Researcher: The target is region 4 of an RNA polymerase sigma-70 family protein from Pseudonocardiaceae: MSTSPRVWTDFDEFFRTEFLCVVGFVVKAGVGRDEARDAAQEAMADAFRLWSGLTNPSAWVRRAAYGHAMRHYSRDQEGYRRALAGGWAAPQTVTDPWAAIHEGPAVAVLLAKLPVRQRMVMAWHLDGFDVAEIAEQLHIRPATVRSTLRHARTRLQKLLDNPAQQLEGGENGGR

The starting design is a 69-residue minibinder: MKKVYEFLDDFKNEYKSAGKEGRREFRKNIDSISKEFYKELIDENGLDSSKITLEEFKLKLILIIILYI

The two are predicted to dock like this:
């Protein structure tokens, strides 16, 4: 069993390792790549200022980046539409093939079919956070995370089983 | 479409059983894997390309990956 909760030796290592993952997290949550990059940069600046007090910087910076993105999203609906229409920057600066699949238009398109709560929980889940960690970050009970994952999996399974199901949108819910 | 479901079920079982490193290899190579399997479905199993596109097929493989990550 892995014994390593990630312990970061300094901010420079953390930034180099996590920045693109944080951008990808915000994209999976439904934000365009340019806005997600800007939000991730802002969150990393926050993490730098607070570095000595952060015990879980990977989770903290994802929350902060999403917060930054949502403030900008509330002001500019065009950024969200560009994310869905291909505002995704070419991933030629990303060398990890997994990052391209995780954070590419296909994953974002699939998660966009989920209601917002399910999409958010799935974005955390795909980044490797477990139920307890997700519950803590979203301020909900672990049982709620488990049921949300179950509902998200059920909805994604229906998309897998029914090739014509593109028009039954997951836009229902807390928009 | 029955052949696509049979293939997707086989892929799902193989992906689930592959272990952590095997699953990473599937994810890294999903573009090439989907093209190879799509061609096999058309060439050897009579799948009509007008019924499912390569992109739709790739999305189904990615769905399986997401479901069992």
């Amino acid at each position: 069993m892995s014994t390593s909760p990630r312990v970061w030796t300094d901010f420079d290592e953390f930034f180099r390792t996590e920045f693109l993952c944080v951008v990808g997290f915000v994209v999976k949550a439904g934000v365009g790549r340019d806005e997600a990059r800007d939000a991730a940069q802002e969150a990393m600046a926050d993490a730098f200022r607070l570095w000595s007090g952060l015990t879980n910087p990977s989770a903290w910076v994802r929350r902060a980046a999403y917060g930054h993105a949502m403030r900008h999203y509330s002001r500019d609906q065009e950024g969200y539409r560009r994310a869905l229409a291909g505002g995704w920057a070419a991933p030629q600066t990303v060398t990890d093939p997994w990052a391209a699949i995780h954070e590419g238009p296909a994953v974002a398109v699939l998660l966009a079919k989920l209601p917002v709560r399910q999409r958010m929980v799935m974005a955390w889940h795909l980044d490797g956070f477990d139920v307890a960690e997700i519950a803590e970050q979203l301020h909900i009970r672990p049982a709620t995370v488990r049921s949300t994952l179950r509902h998200a999996r059920t909805r994604l399974q229906k998309l897998l089983d029914n090739p014509a199901q593109q028009l039954e949108g997951g836009e229902n819910g807390g928009r | 479409m029955k052949k696509v479901y049979e293939f997707l079920d086989d892929f799902k079982n193989e992906y689930k059983s592959a272990g952590k490193e095997g699953r990473r290899e599937f994810r890294k190579n999903i573009d090439s894997i989907s093209k190879e399997f799509y061609k096999e479905l058309i060439d050897e199993n009579g799948l009509d390309s007008s019924k499912i596109t390569l992109e739709e097929f790739k999305l189904k493989l990615i769905l399986i990956i997401i479901l069992y990550i």

How does it sit?

Modeller: Its fourth helix lies against the target's Leu110, Leu126, Leu156, Leu159 and Leu160, with its tail beside His125. Residues we number above 69 are the target's, and the rest are the binder's. All structures and binding outcomes here are computed, with none measured experimentally.

Researcher: The first trial changes isoleucine 65, which has no steady target contact, to lysine. Is this variant a weaker or stronger partner?

Modeller: Weaker, the prediction suggests. No reliable pose emerges, so contacts cannot explain it.

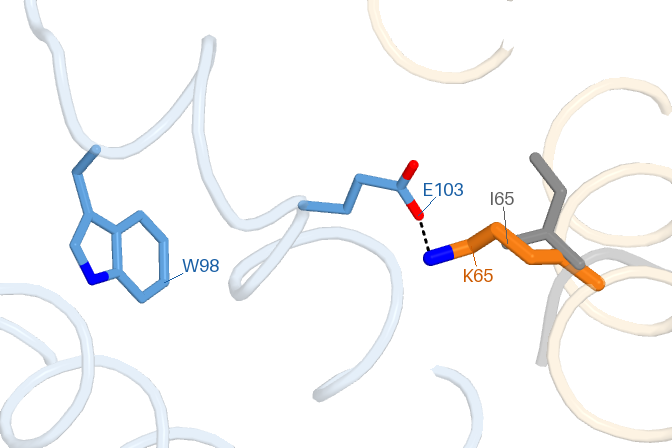
Isoleucine 65 to lysine near Trp98 and Glu103, with the old side chain gray, the new one orange and target residues blue. Each close-up shows one of several predicted models, with close polar atoms joined by dashes; the discussion ignores those that don't recur across predictions.

Researcher: Lys60 touches Leu160 and hydrogen-bonds to its backbone, while Ile69 rests on His125 and Leu126. Does changing lysine 60 to phenylalanine and isoleucine 69 to glutamine weaken binding?

Modeller: No, predicted binding looks unaffected. The pose is uncertain, and the two effects cannot be separated. The parent sequence stays.

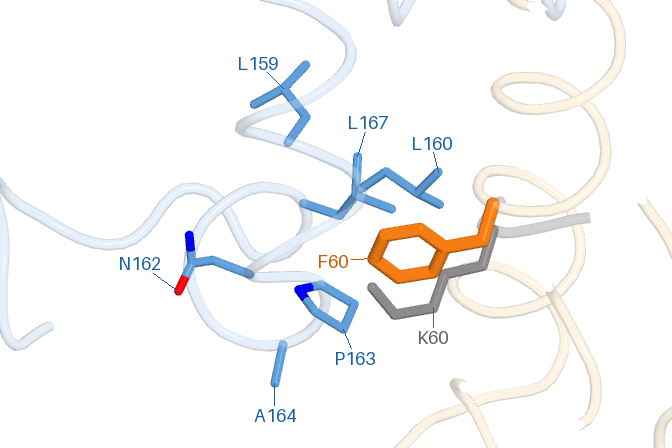
Lysine 60 to phenylalanine near Leu159, Leu160 and Pro163.

Researcher: Neither Tyr5 nor Lys28 steadily touches the target. Do tyrosine 5 to asparagine and lysine 28 to tryptophan strengthen or weaken the complex?

Modeller: They weaken it in the model, leaving no dependable pose. An effect on the binder's own fold is possible.

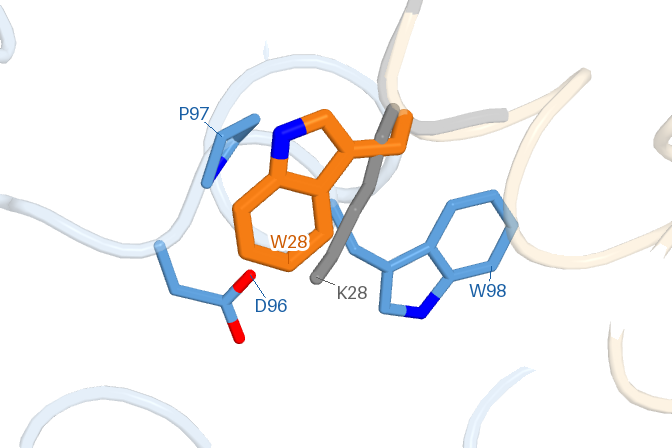
Lysine 28 to tryptophan, overlaid on the parent pose near Pro97 and Trp98.

Researcher: Leu67 lies against Arg153 and Gln157, and Ile69 against His125 and Leu126. Do leucine 67 to isoleucine and isoleucine 69 to serine make a weaker or stronger partner?

Modeller: Far stronger, by prediction, and this becomes the parent sequence. Ile67 keeps both contacts, adds Leu156 and makes a backbone hydrogen bond to Arg153. Ser69 makes backbone hydrogen bonds to His125 and Arg153. The helix end seems to fit this polar rim better.

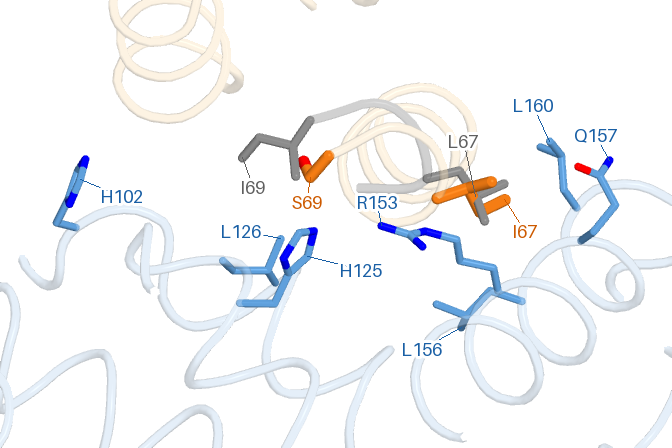
Leucine 67 to isoleucine and isoleucine 69 to serine near His125, Arg153 and Leu156.

Researcher: Given those bonds to His125 and Arg153, does reverting serine 69 to isoleucine weaken binding?

Modeller: Yes, predicted binding falls sharply. Ile69 returns to His125 and Leu126 without the hydrogen bonds. This isolates serine's contribution and suggests that a small polar residue suits the rim.

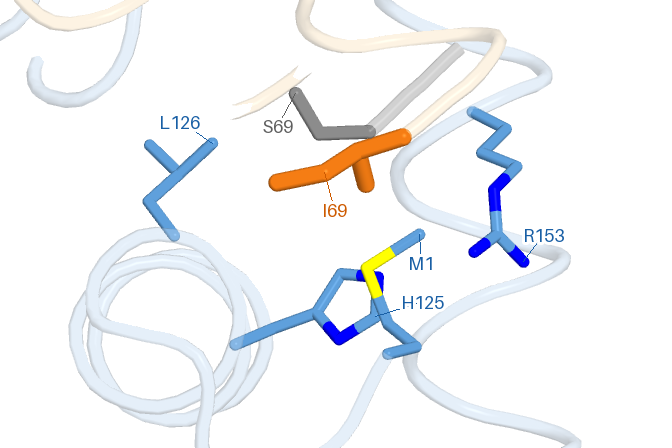
Serine 69 to isoleucine near His125, Leu126 and Arg153.

Researcher: Ile64 only grazes Leu160, as Tyr68 does Gln157. Do isoleucine 64 to alanine and tyrosine 68 to threonine strengthen or weaken the complex?

Modeller: They greatly weaken the modelled complex, and its pose is unresolved. Such light contacts do not explain so large a loss.

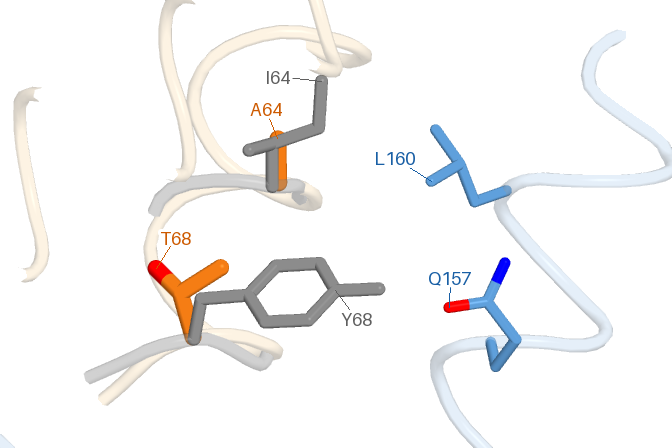
Isoleucine 64 to alanine and tyrosine 68 to threonine near Gln157 and Leu160.

Researcher: Lys28 now brushes His102, while Leu63 nestles among Leu110, Leu156, Leu159 and Leu160. Do lysine 28 to threonine and leucine 63 to glutamate make a weaker or stronger partner?

Modeller: Much weaker, it is predicted, with no clear pose. Burying a charge among four leucines is the likelier cause, though neither mutation is isolated.

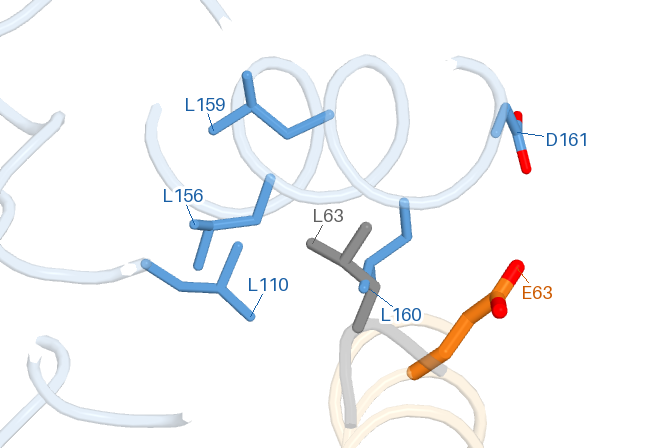
Leucine 63 to glutamate among Leu110, Leu156, Leu159 and Leu160.

Researcher: Lys60 still touches Leu160 and bonds to its backbone. Does lysine 60 to phenylalanine alone weaken binding?

Modeller: Yes, heavily in the prediction, and the placement is uncertain. Phenylalanine's side chain cannot make that bond. The earlier neutral pairing may reflect compensation by Gln69, or a parent with less to lose.

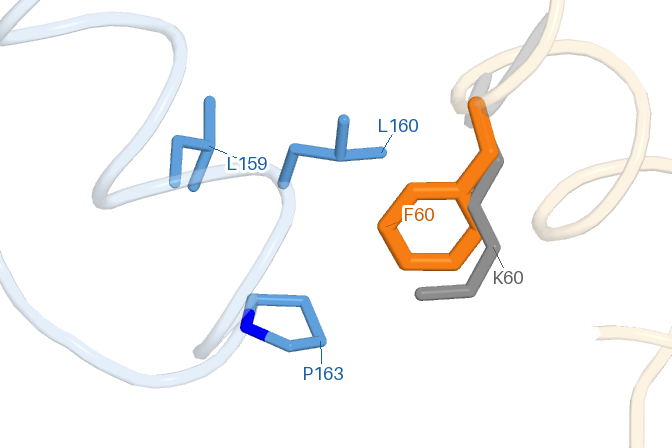
Lysine 60 to phenylalanine, overlaid on the parent pose near Leu160.

Researcher: Arg27, on the second helix, forms a salt bridge with Glu103, and Ile67 meets Arg153, Leu156 and Gln157. Do arginine 27 to tyrosine and isoleucine 67 to methionine strengthen or weaken the complex?

Modeller: They are predicted to weaken it greatly. No trustworthy pose results. Tyrosine lacks the bridging charge and flexible methionine may fit less snugly, so either could be responsible.

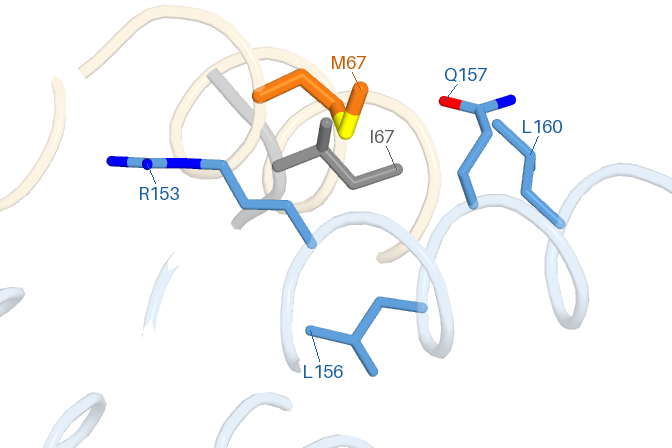
Isoleucine 67 to methionine near Arg153, Leu156 and Gln157.

Researcher: Leu59 rests on Leu110, and Ile67 bonds to Arg153. Do leucine 59 to lysine and isoleucine 67 to leucine make a weaker or stronger partner?

Modeller: Far weaker, as computed. Lys59 hardly reaches Leu110. Leu67 keeps the packing partners, but both it and Ser69 lose their backbone bonds to Arg153. The hold probably loosens at both sites.

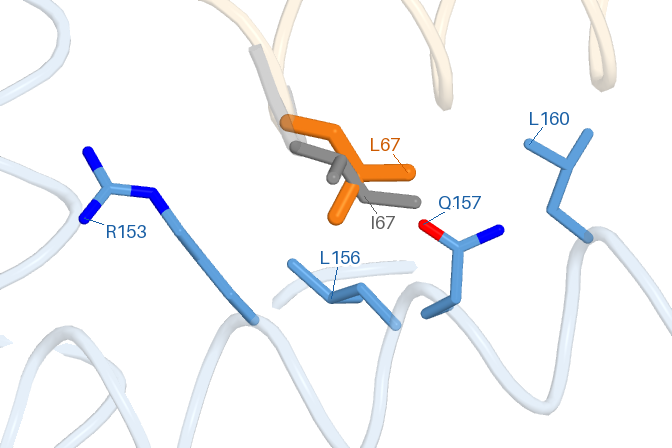
Isoleucine 67 to leucine near Arg153, Leu156 and Gln157.

Researcher: Lys60 bonds to Leu160, and Ile66 contacts Leu110, Leu111, Met122, Leu126 and Leu156. Do lysine 60 to leucine and isoleucine 66 to proline weaken binding?

Modeller: Yes, the predicted loss is large, with no settled pose. Proline probably distorts the helix, and leucine cannot replace lysine's hydrogen bond.

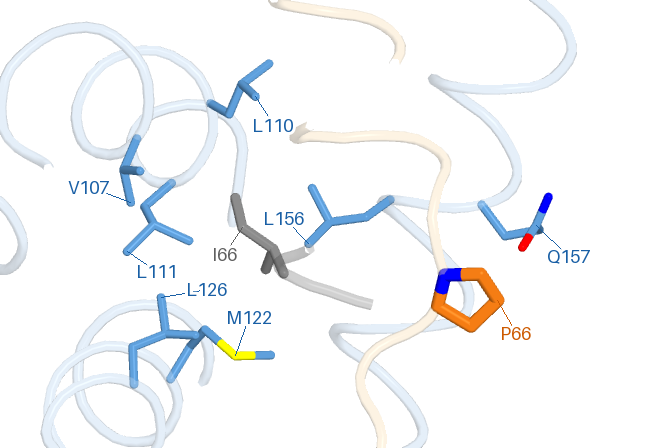
Isoleucine 66 to proline, overlaid on the parent pose near Leu110, Met122 and Leu126.

Researcher: Ile67 and Ser69 both bond to Arg153, and Ser69 also to His125. Do isoleucine 67 to valine and serine 69 to lysine strengthen or weaken the complex?

Modeller: They weaken it severely in the model. The geometry is uncertain, but valine offers less packing surface, and lysine may be repelled by Arg153.

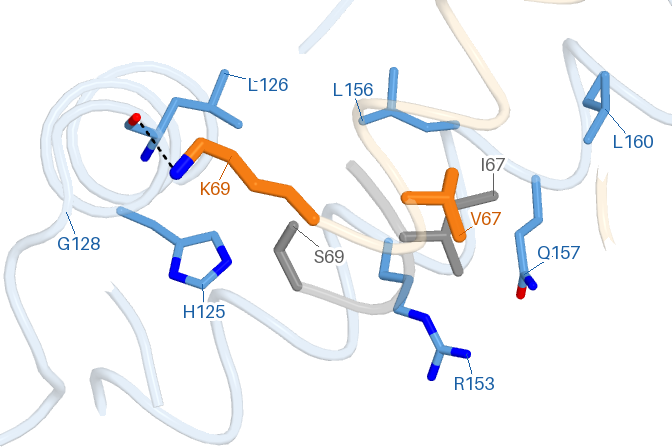
Isoleucine 67 to valine and serine 69 to lysine near His125 and Arg153.

Researcher: Leu63 sits in the leucine cluster, and Ile67 against Arg153, Leu156 and Gln157. Do leucine 63 to serine and isoleucine 67 to aspartate make a weaker or stronger partner?

Modeller: A far weaker one is expected, without a reliable pose. Two polar side chains presumably cover this oily surface poorly.

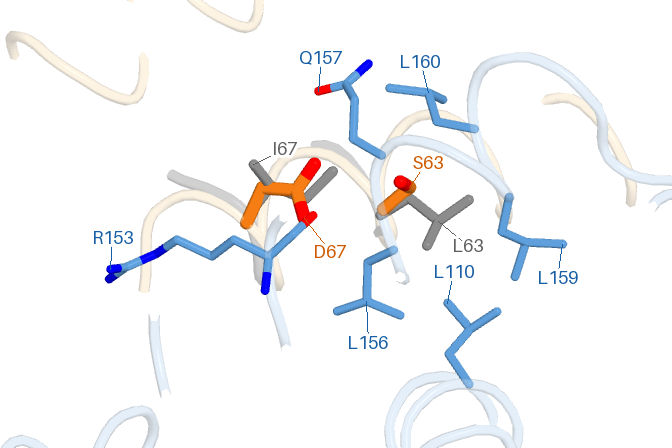
Leucine 63 to serine and isoleucine 67 to aspartate, overlaid on the parent pose near Leu156 and Leu160.

Researcher: Lys20, on the second helix, skims Gly128, and Ile67 has those same three neighbours. Do lysine 20 to leucine and isoleucine 67 to valine weaken binding?

Modeller: Yes, modelled binding drops steeply. The pose shifts: Leu20 settles on Gly128 and Arg27 bonds to Leu126's backbone, but Ile66 leaves Leu126. Val67 keeps the backbone bond yet loses its packing, suggesting that the bond alone is insufficient.

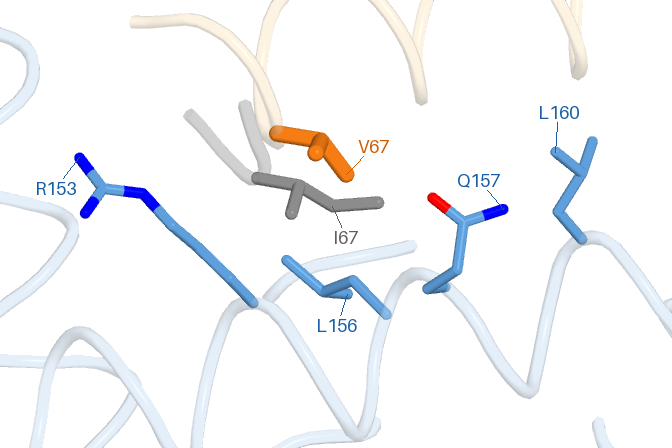
Isoleucine 67 to valine near Arg153, Leu156 and Gln157.

Researcher: Ile66 occupies the pocket of Leu110, Leu111, Met122, Leu126 and Leu156. Does isoleucine 66 to leucine strengthen or weaken the complex?

Modeller: It strengthens the predicted complex and joins the parent sequence. Leu66 keeps every neighbour except Leu111, while Ile67 stops packing against Arg153. Those losses do not explain the gain, though leucine's greater preference for helices might.

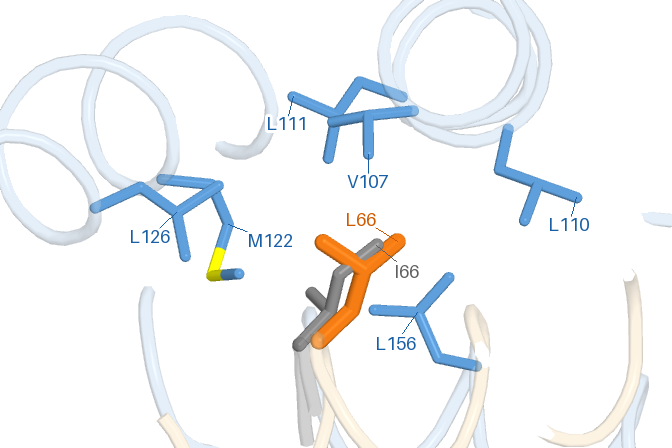
Isoleucine 66 to leucine among Leu110, Met122, Leu126 and Leu156.

Researcher: Lys28 now lies against His102, and Leu59 against Leu110. Do lysine 28 to arginine and leucine 59 to isoleucine make a weaker or stronger partner?

Modeller: Apparently neither, by prediction, so the parent sequence stays. Arg28 has no steady contact, while Ile59 preserves the hydrophobic contact with Leu110, which may be enough.

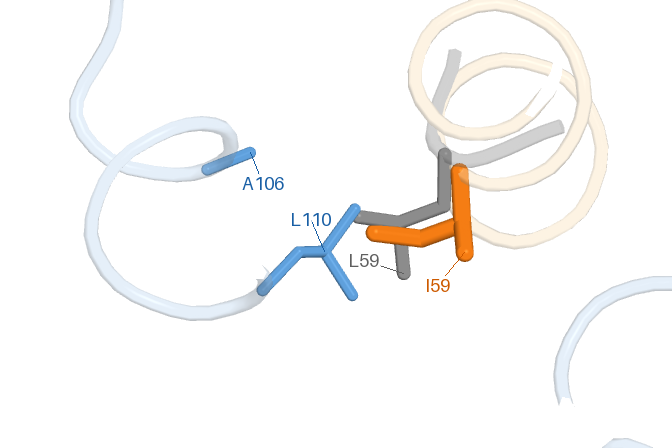
Leucine 59 to isoleucine near Ala106 and Leu110.

Researcher: Leu66 fills its pocket, and Ser69 bonds to His125 and Arg153. Do leucine 66 to valine and serine 69 to glycine weaken binding?

Modeller: Yes, the computed loss is large and the pose unclear. Valine may underfill the pocket, and glycine may leave the tail too mobile.

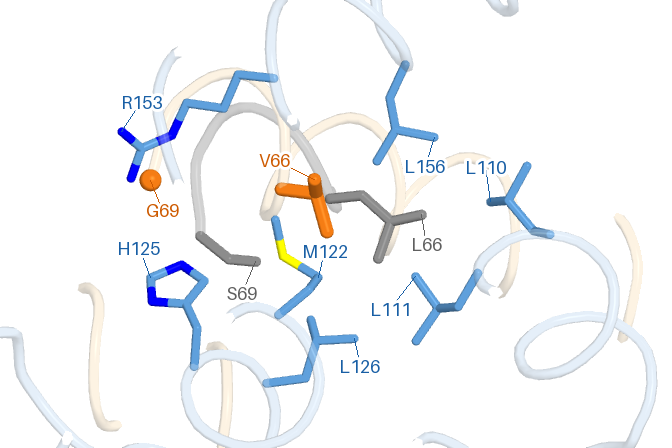
Leucine 66 to valine and serine 69 to glycine near Met122, His125 and Leu126.

Researcher: Leu59 touches Leu110, while Ile65 has no steady target contact. Do leucine 59 to isoleucine and isoleucine 65 to alanine strengthen or weaken the complex?

Modeller: They strengthen it in the prediction, and both are kept. Ile59 retains Leu110 and adds Gln166, while Ala65 stays out of steady contact. Arg27 gains packing against Leu126, Ile67 loses contact with Leu160, and Ser69 trades its backbone bonds for another hydrogen bond to His125. Since Ile59 gives no gain alongside Arg28, alanine may contribute, perhaps by favoring the helix, but neither mutation is isolated.

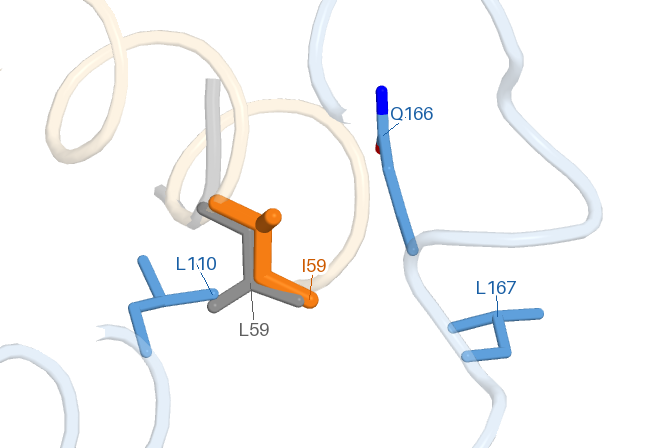
Leucine 59 to isoleucine near Leu110 and Gln166.

Researcher: Which design is best overall?

Modeller: The one carrying Ile59, Ala65, Leu66, Ile67 and Ser69, predicted to bind far better than the start, with a confidently modelled interface: MKKVYEFLDDFKNEYKSAGKEGRREFRKNIDSISKEFYKELIDENGLDSSKITLEEFKIKLILIALIYS

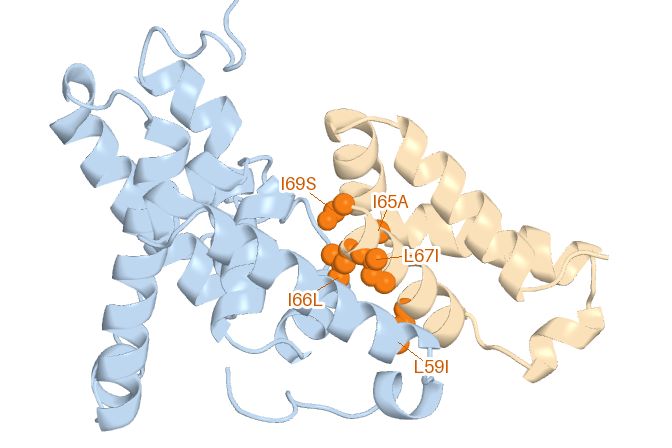
The final complex, with the target pale blue, the binder pale orange and the changed side chains as orange spheres.

Researcher: What does this target want from a binder?

Modeller: The predictions favor an aliphatic helix face, with Ile59, Ile62, Leu63, Leu66 and Ile67 covering the target's leucine-rich patch. Shape appears to matter: leucine beats isoleucine at 66, whereas every variant replacing Ile67 fares worse, though always alongside another mutation.

Around that core, they favor a small polar serine at 69 beside His125, and lysine at 60 beside Leu160, although its hydrogen bond is absent from the final model. The second helix adds salt bridges from Arg24 to Asp127 and Arg27 to Glu103, plus a hydrogen bond from Lys20 to Gly128's backbone.

They argue against charged, polar or undersized residues in the core, proline in the binding helix, phenylalanine at 60, and isoleucine or lysine at 69. Trimming Ile64 and Tyr68 together is also disfavored, despite their light contact with the target.